Mutational analysis of a minibinder designed against a Clostridium FliH/HrpE domain protein

The target was the flagellar assembly protein FliH/type III secretion system HrpE domain-containing protein from Clostridium.

Target sequence: MQSSFSVIKSNIVTSGNSKKINTDYEQKSLMDEMLLNDPEEAARMVESYKNIGDNIIKNAQRQKDAMLEAAYVQAQELEREAYEKGYKQGTENGYEDGYKEAYEKNIELAKNEANSIISNANNLLLSAKQEYEAYLEDKKEQIIRLSVEMTEKILKEKLGTEHGLDSIVEDVIAESKGTKTFVIKCNSIHIESVKAQLELWKSRFVIQGEIFVIEDSSLNPGNAVIEKENGTVKVGIDISMEKLREALL

Starting minibinder sequence: GDDDDDLDFAFDSDDGLEVIILKILIRFIQELMKANKEDPPLSKELREFKDALEEVLAEVKRRRRRRRARS

Predicted complex (target, then binder):
């Protein structure tokens, strides 16, 4: 009985995943589909993952307890058998030196066998713990990945609207002390709203030069490139989500 | 907005984009913690992640206030 690793792995593999889609978003991942279409179904999928983890731990605990109990029982039996065999051999001949040697050999063999059983039980427990910890880390990673994807979809829906860039661009202008001229590049959906803000921004932030607004169809809604005298700033959903993914994934 | 009443997206008008992102992410993790309250090891991991996100949110807000005060 060298390893129960394949049995533990088989139990994990037989637990399948299911999916259901919440509306409002295009989706390609299992969890995107479930959270976007039905939060209750997404909760059921997370519950299935929890059940897999619980079963891994319960099975490992049962296997550990059974192996330790069997090892204890076997060690006691081997010790008793070794003592009785050695004593019986010695008394039959009235032969003290042979009895002592046979007894000591049998006891040492029983100890070695018991130690092997205990070692195997400990290795099984360690392997089960390692497999559960790997499973938990994978489950955590999937949840984080889903949360990031859902965040991006919500941002695209909210910031991909006509006014979605106004506050984002305003923040860059407010933080660009001493800049005289700005060139704002963004998707066509935002052009009218951003242009409507220009006179307010020039007055509020005392802009001495010009603010130009240019349509750039290569930029998705909710994104902007702002060119200043001292450099270029990329802002919006895509760069922020790229940075978030780098930090979390 | 039409979609924000279920997830508590009532943002402070002075929130920057990073603050908005973190608030959305924290809210999703909170909902997933509720769905997994019967799994203590997973709930503990999610809570630690949420706490880390809240620390980042506080730091982002503090850096934003410093940048706005300098201008």
């Amino acid at each position: 009985m060298q390893s129960s690793f394949s049995v533990i792995k088989s139990n994990i593999v037989t637990s399948g995943n299911s999916k259901k889609i919440n509306t409002d978003y295009e989706q390609k991942s299992l969890m995107d589909e479930m959270l976007l279409n039905d939060p209750e179904e997404a909760a059921r999928m997370v519950e299935s993952y929890k059940n897999i983890g619980d079963n891994i731990i319960k099975n490992a605990q049962r296997q550990k307890d059974a192996m330790l109990e069997a090892a204890y029982v076997q060690a006691q039996e081997l010790e008793r058998e070794a003592y009785e065999k050695g004593y019986k051999q010695g008394t039959e001949n009235g032969y003290e030196d042979g009895y002592k040697e046979a007894y000591e050999k049998n006891i040492e063999l029983a100890k070695n066998e018991a130690n092997s059983i205990i070692s195997n039980a400990n290795n099984l427990l360690l392997s089960a713990k390692q497999e559960y910890e790997a499973y938990l880390e994978d489950k955590k990673e999937q949840i984080i990945r889903l949360s990031v994807e859902m965040t991006e979809k919500i941002l695209k829906e909210k910031l991909g609207t006509e006014h979605g860039l106004d506050s984002i661009v305003e923040d860059v202008i407010a933080e660009s002390k001493g800049t005289k001229t700005f060139v704002i590049k963004c998707n066509s959906i935002h052009i009218e709203s951003v242009k409507a803000q220009l006179e307010l921004w020039k007055s509020r932030f005392v802009i001495q030069g010009e603010i130009f607004v240019i349509e750039d169809s290569s930029l998705n809604p909710g994104n902007a490139v702002i060119e200043k005298e001292n450099g270029t700033v990329k802002v919006g959903i895509d760069i922020s989500m790229e940075k978030l993914r780098e930090a979390l994934l | 907005g039409d979609d924000d009443d279920d997830l508590d997206f009532a943002f402070d008008s002075d929130d920057g984009l990073e603050v908005i992102i973190l608030k959305i992410l924290i809210r999703f993790i909170q909902e997933l913690m509720k769905a997994n309250k019967e799994d203590p090891p997973l709930s503990k991991e999610l809570r630690e992640f949420k706490d880390a996100l809240e620390e980042v949110l506080a730091e982002v807000k503090r850096r934003r206030r410093r940048r706005r005060a300098r201008s």

All structures and binding effects described here were computed, and none was measured.

The first variant, L17S+I20W+N36L+R64H, was a far poorer predicted binder than the starting design. It could not be placed reliably on the target. In the parent, binder L17 lay against target I168 and G236, I20 grazed target L155, N36 rested on target V46, and R64 formed a salt bridge with target D171. Serine offers little nonpolar surface, tryptophan needs more room than isoleucine, and histidine is short and mostly neutral. Any of these changes may have contributed, and the variant was discarded.

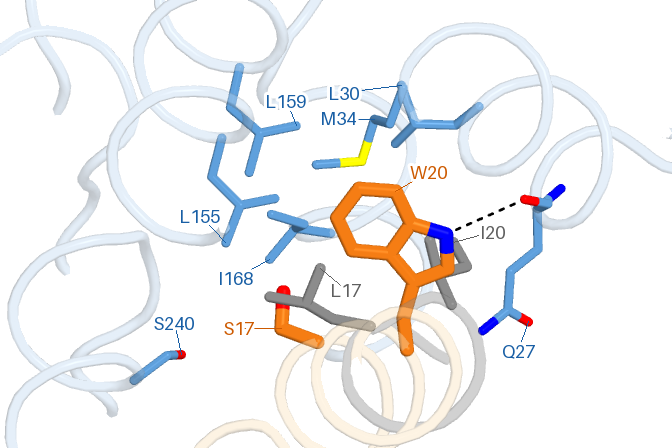
L17S and I20W near target L155, L159, I168 and S240, with old side chains in gray, new ones in orange and target residues in blue. Only one of the repeated predictions is pictured each time, with dashes for its possible hydrogen bonds; only those that persist from model to model count as bonds in the text.

With I24L+I29S, predicted affinity decreased sharply. No dependable complex emerged. Both positions lie on the binder's second helix, where I24 had contacted target T151, I154 and L155, and I29 had only skirted target I143 and S147. Leucine retains the size and hydrophobicity of isoleucine but branches farther from the backbone, so shape may matter at position 24. The small, polar serine at position 29 could equally have weakened the surrounding packing.

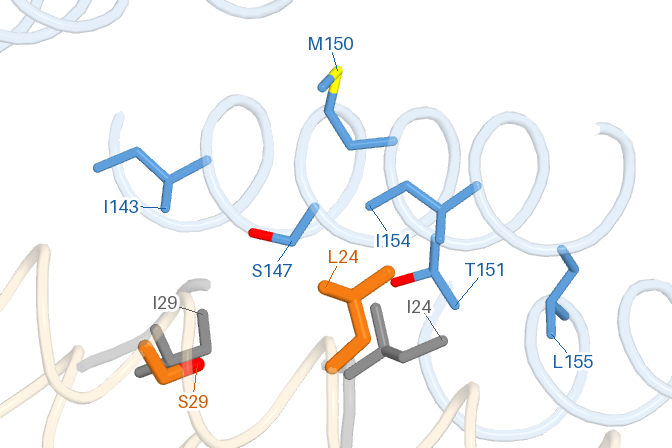
I24L and I29S overlaid on the parent's pose, beside target I143, S147, T151, I154 and L155.

F9W+L17Q+F28H+R64L was strongly disfavored by the calculation. In the parent, binder F9 and F28 both leaned on target I154, and F28 also reached M150. The mutations enlarged one ring, made the other polar, put an amide where L17 had met target I168, and removed the charge that paired with target D171. Because the variant's binding mode was unresolved, these effects could not be separated.

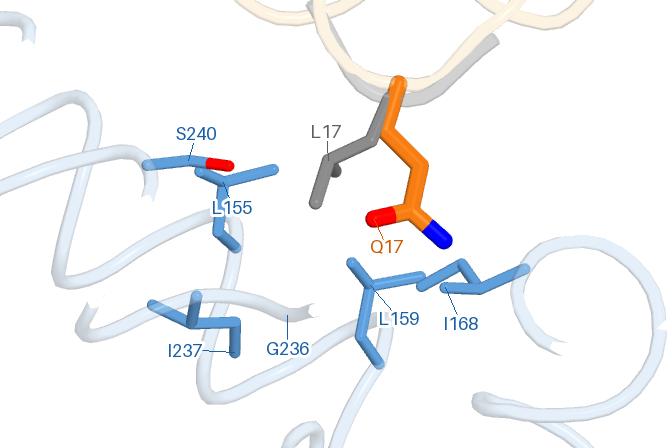
L17Q superimposed on the parent complex, near target L155, L159, I168, G236 and I237.

The modelled interface deteriorated severely with F9Y+I24T+L25N+R64G. No well-defined arrangement of the chains remained. Binder I24 and L25 had formed a nonpolar patch, the former against target T151, I154 and L155 and the latter against S147 and L244. Threonine and asparagine would bring polar groups into this patch, which is costly unless they find hydrogen-bond partners. Glycine at position 64 also removed the salt bridge and tends to destabilize helices, while the role of the added hydroxyl at position 9 was unclear.

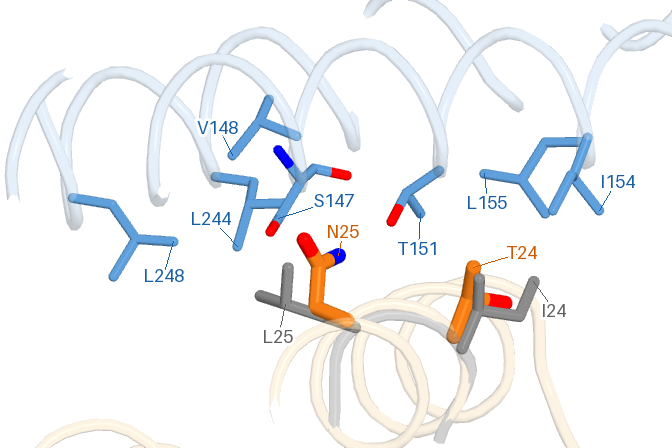
L25N and I24T shown in the parent's pose, among target S147, V148, T151, I154, L155 and L244.

I24V+S71A was a better predicted binder than the parent. Valine keeps the β-branched shape of isoleucine with one carbon fewer, and binder V24 retained the contact with target T151 while giving up I154 and L155. At the binder's C-terminus, S71 had brushed target A174 and K177, whereas A71 settled against E175. The pose shifted, bringing binder I20 onto target L155 and binder I21 onto target I237 and M241, although binder R70 lost a backbone hydrogen bond to target K177. The smaller residue may have let its neighbors seat more closely, but neither mutation was tested alone. This variant became the parent.

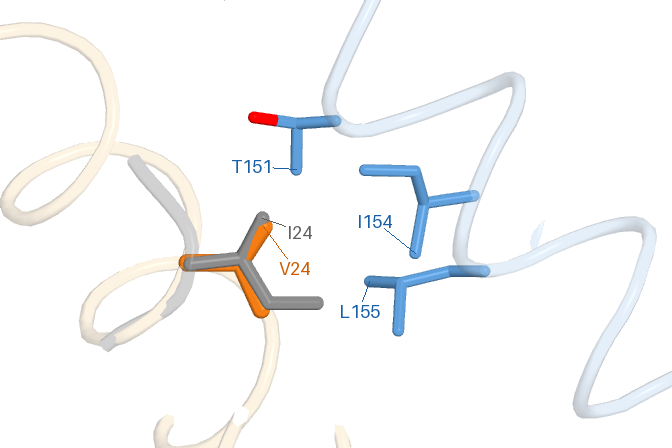
I24V beside target T151, I154 and L155.

I29M+E45Q+R68K+R70Q was predicted to be very harmful. Its position on the target was uncertain. In the new parent, binder I29 packed against target I144 and S147. On the third helix, binder E45 paired with target K140 and binder R68 with target D171, while R70 hardly reached target K177. Glutamine at position 45 would relieve repulsion from target E137 but sacrifice the salt bridge. That loss, the more flexible methionine or the altered geometry of lysine could each have played a part.

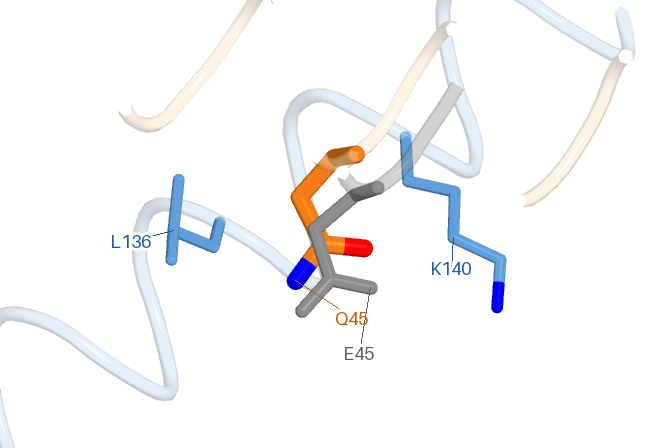
E45Q next to target L136 and K140.

Predicted affinity fell steeply for L42Q+R64H. The calculation found no convincing docked structure. Binder L42, in the third helix, had nestled among target L136, K139, K140 and I143. Lysine side chains have long hydrocarbon stems, so this site is more hydrophobic than its charges suggest and probably suits glutamine poorly. However, R64H simultaneously removed the arginine paired with target D171, so the decline could not be assigned to L42Q alone.

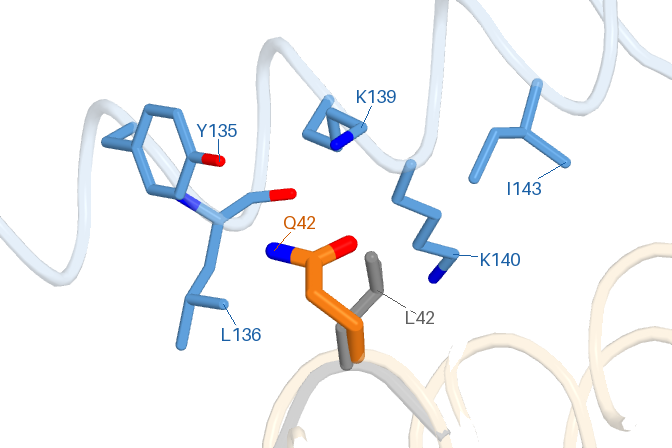
L42Q laid onto the parent's pose, surrounded by target Y135, L136, K139, K140 and I143.

The calculation heavily disfavored F28L+D39G+L42W+R64I. Again the complex was poorly defined. Binder F28 had covered target S147, M150, T151 and I154, and D39, in the loop between the second and third helices, had made only glancing contact with target Y132 and Y135. Leucine would change the fit at position 28, glycine could loosen the loop, and tryptophan might crowd the site that held L42. Isoleucine at position 64 could not replace the ionic pairing with target D171.

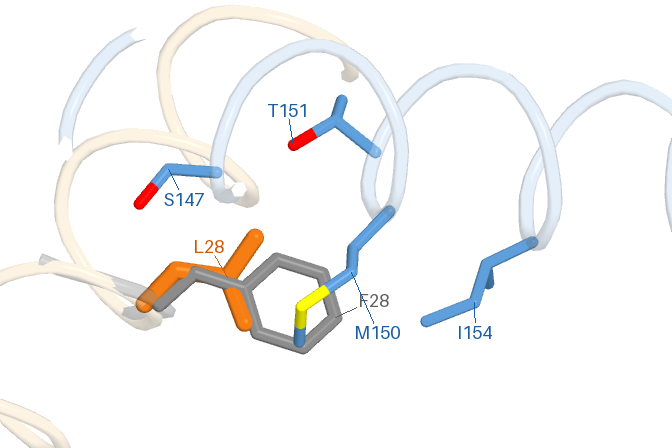
F28L overlaid on the parent complex, facing target S147, M150, T151 and I154.

D6V+F49S gave a much poorer predicted binder. The model no longer settled on a credible pose. Binder D6, in the first helix, had no persistent contact with the target, whereas F49, in the third, packed against target I144 and L248. Replacing that ring with serine would leave both aliphatic side chains less well covered. This was the likelier cause, although an indirect effect of D6V was not excluded.

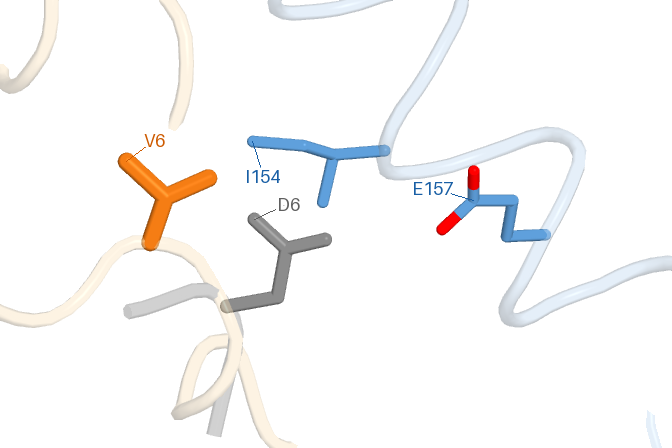
D6V placed in the parent's pose, near target I154 and E157.

For V24A+I29E+L32V+R67Q, the modelled interface became far worse. No trustworthy binding mode was obtained. The mutations shortened binder V24, which touched target T151, and binder L32, which touched target I143. They also placed a carboxylate where I29 had met target I144 and S147, and removed the salt bridge from binder R67 to target E175. Thinner packing along the second helix, combined with a charge beside a nonpolar surface, plausibly accounted for the result.

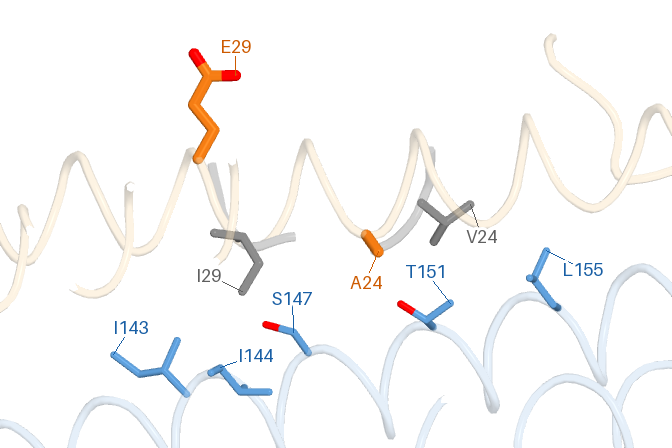
I29E and V24A superimposed on the parent complex, with target I143, I144, S147, T151 and L155.

L17I+R64H+R67K+R70D caused a large decrease in predicted affinity. The binder's placement could not be established. L17I was a conservative change against target I168 and G236, though it altered the branching. The other mutations reworked the binder's basic C-terminal end, where R64 and R67 had paired with target D171 and E175, and R70 lay at the edge of the interface near target K177. Lysine preserves the charge, but histidine and aspartate together would make this segment less complementary to the acidic patch opposite.

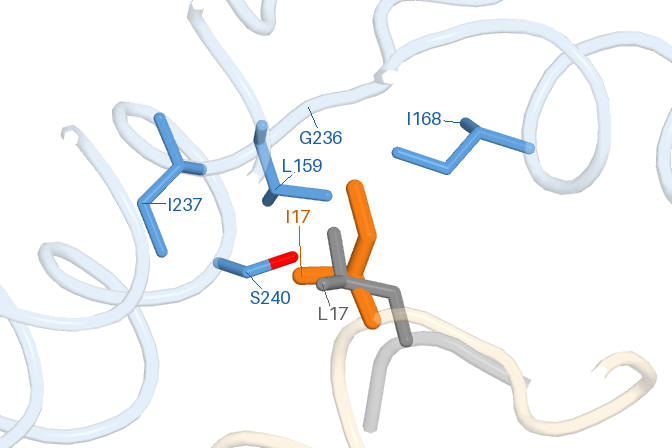
L17I shown in the parent's pose, near target L159, I168, G236, I237 and S240.

V24L+I29M+L42A+F49L was predicted to be highly detrimental. Although every new residue was nonpolar, no reliable complex formed in the model. Alanine would leave a gap where binder L42 had met target L136, K139, K140 and I143, and leucine might not cover target I144 and L248 as F49 had. The other mutations changed the shapes presented to target T151 and to I144 and S147. Hydrophobicity alone was evidently insufficient.

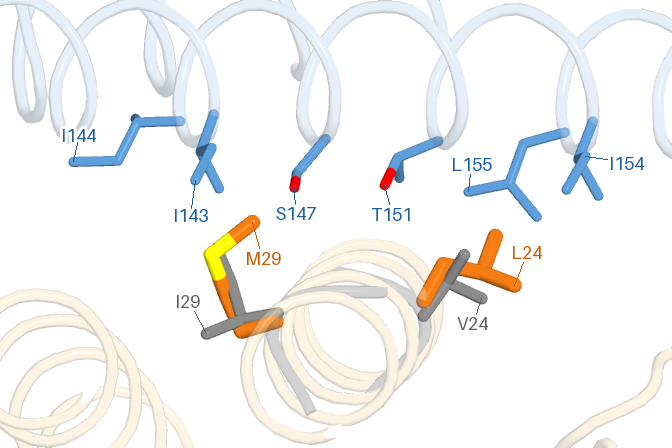
V24L and I29M laid onto the parent complex, beside target I143, I144, S147, T151, I154 and L155.

The modelled interface improved with F9E+D12P+I20M+F28N. Binder positions 9 and 12 made no lasting target contact in either the parent or the variant, and M20 only skimmed target L155, K158 and L159, whereas I20 had packed on L155. Binder N28 kept the contacts of F28 with target S147 and M150, relinquished I154, and formed a hydrogen bond with T151. The pose shifted so that binder L7 and V24 reached target I154 and binder L32 reached target L146, while A71 left target E175.

A short amide suits a surface bearing serine and threonine, and the hydrogen bond may have offset the loss of the ring. Histidine and leucine at this position had appeared only in disfavored combinations, so size reduction by itself was not an established explanation, and the contribution of F28N was not isolated. All four mutations were carried into the new parent.

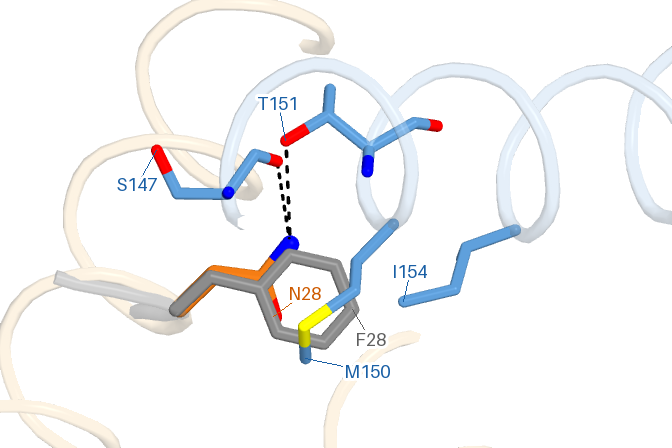
F28N with the previous binder laid onto the new pose, facing target S147, M150, T151 and I154.

I29E+R68Y was a markedly poorer predicted binder than this parent. Its docking was indeterminate. Binder I29 had rested on target S147, and binder R68 had formed salt bridges with target E170 and D171 while contacting A174. Tyrosine would remove an unfavorable approach to target R204, but also the attraction to both carboxylates. Glutamate at position 29, beside the nonpolar core of the interface, may have added to the penalty.

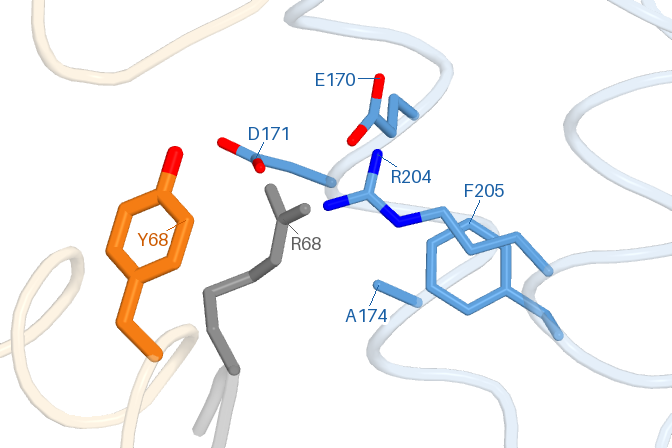
R68Y overlaid on the parent's pose, near target E170, D171, A174, R204 and F205.

Predicted affinity dropped greatly with V24R+L32V+A35V+D39Q. The chains adopted no dependable arrangement. Binder V24 had fitted against target T151, I154 and L155, a site probably ill suited to a long, charged arginine. Valine would have less reach than binder L32 toward target I143, L146 and S147, and more bulk than binder A35 against target A43. Binder D39 had by now acquired a salt bridge with target K139, alongside contact with K50, and glutamine could not preserve that charge pairing.

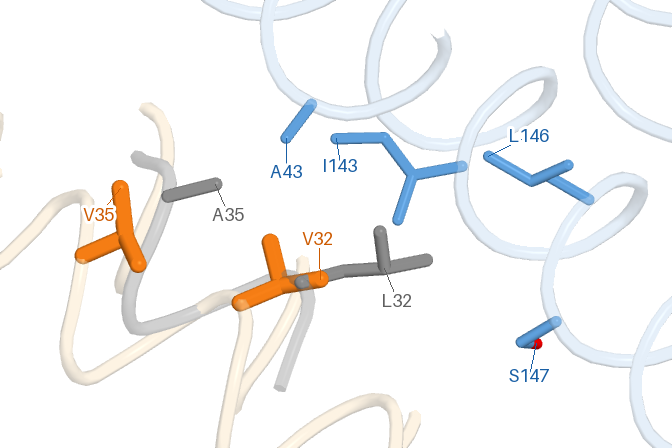
L32V and A35V superimposed on the parent complex, with target A43, I143, L146 and S147.

The best design overall carried F9E+D12P+I20M+I24V+F28N+S71A. It was a far better predicted binder than the starting design, and its interface was modelled with confidence.

Final sequence: GDDDDDLDEAFPSDDGLEVMILKVLIRNIQELMKANKEDPPLSKELREFKDALEEVLAEVKRRRRRRRARA

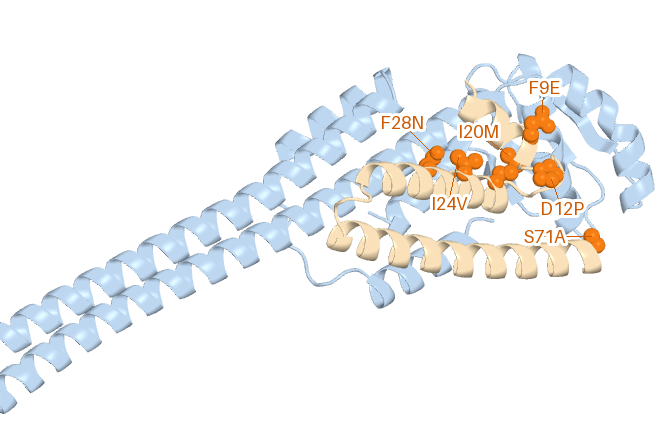
The final complex, with the target in pale blue, the binder in pale orange and the side chains that differ from the start as orange spheres.

For this target, the predictions favored a closely fitted, largely aliphatic face on the binder's second helix. This comprised L17 against target I168, I21 against L155, I237 and M241, a compact V24 against T151, I154 and L155, L25 against V148 and L244, I29 against S147, and L32 against I143 and L146. Within this face, a small polar residue was accommodated at position 28, where asparagine hydrogen-bonded to target T151. On the third helix, the favored design retained leucine at positions 42 and 46 against target I143 and an aromatic F49 against target I12, I144 and L248. Binder E18, L22, L53 and V56 also engaged the target's N-terminal helix, but were not varied.

Around this core, the predictions favored acidic binder residues at positions 39 and 45, opposite target K139 and K140, and arginines at 64, 67 and 68, opposite target E170, D171 and E175. They disfavored variants that put polar or charged groups at binder positions 17, 24, 25, 29, 42 or 49, shortened L32, or removed these salt bridges, and even conservative swaps in the core appeared in poor variants. Because every variant combined mutations, these preferences are inferences about individual positions.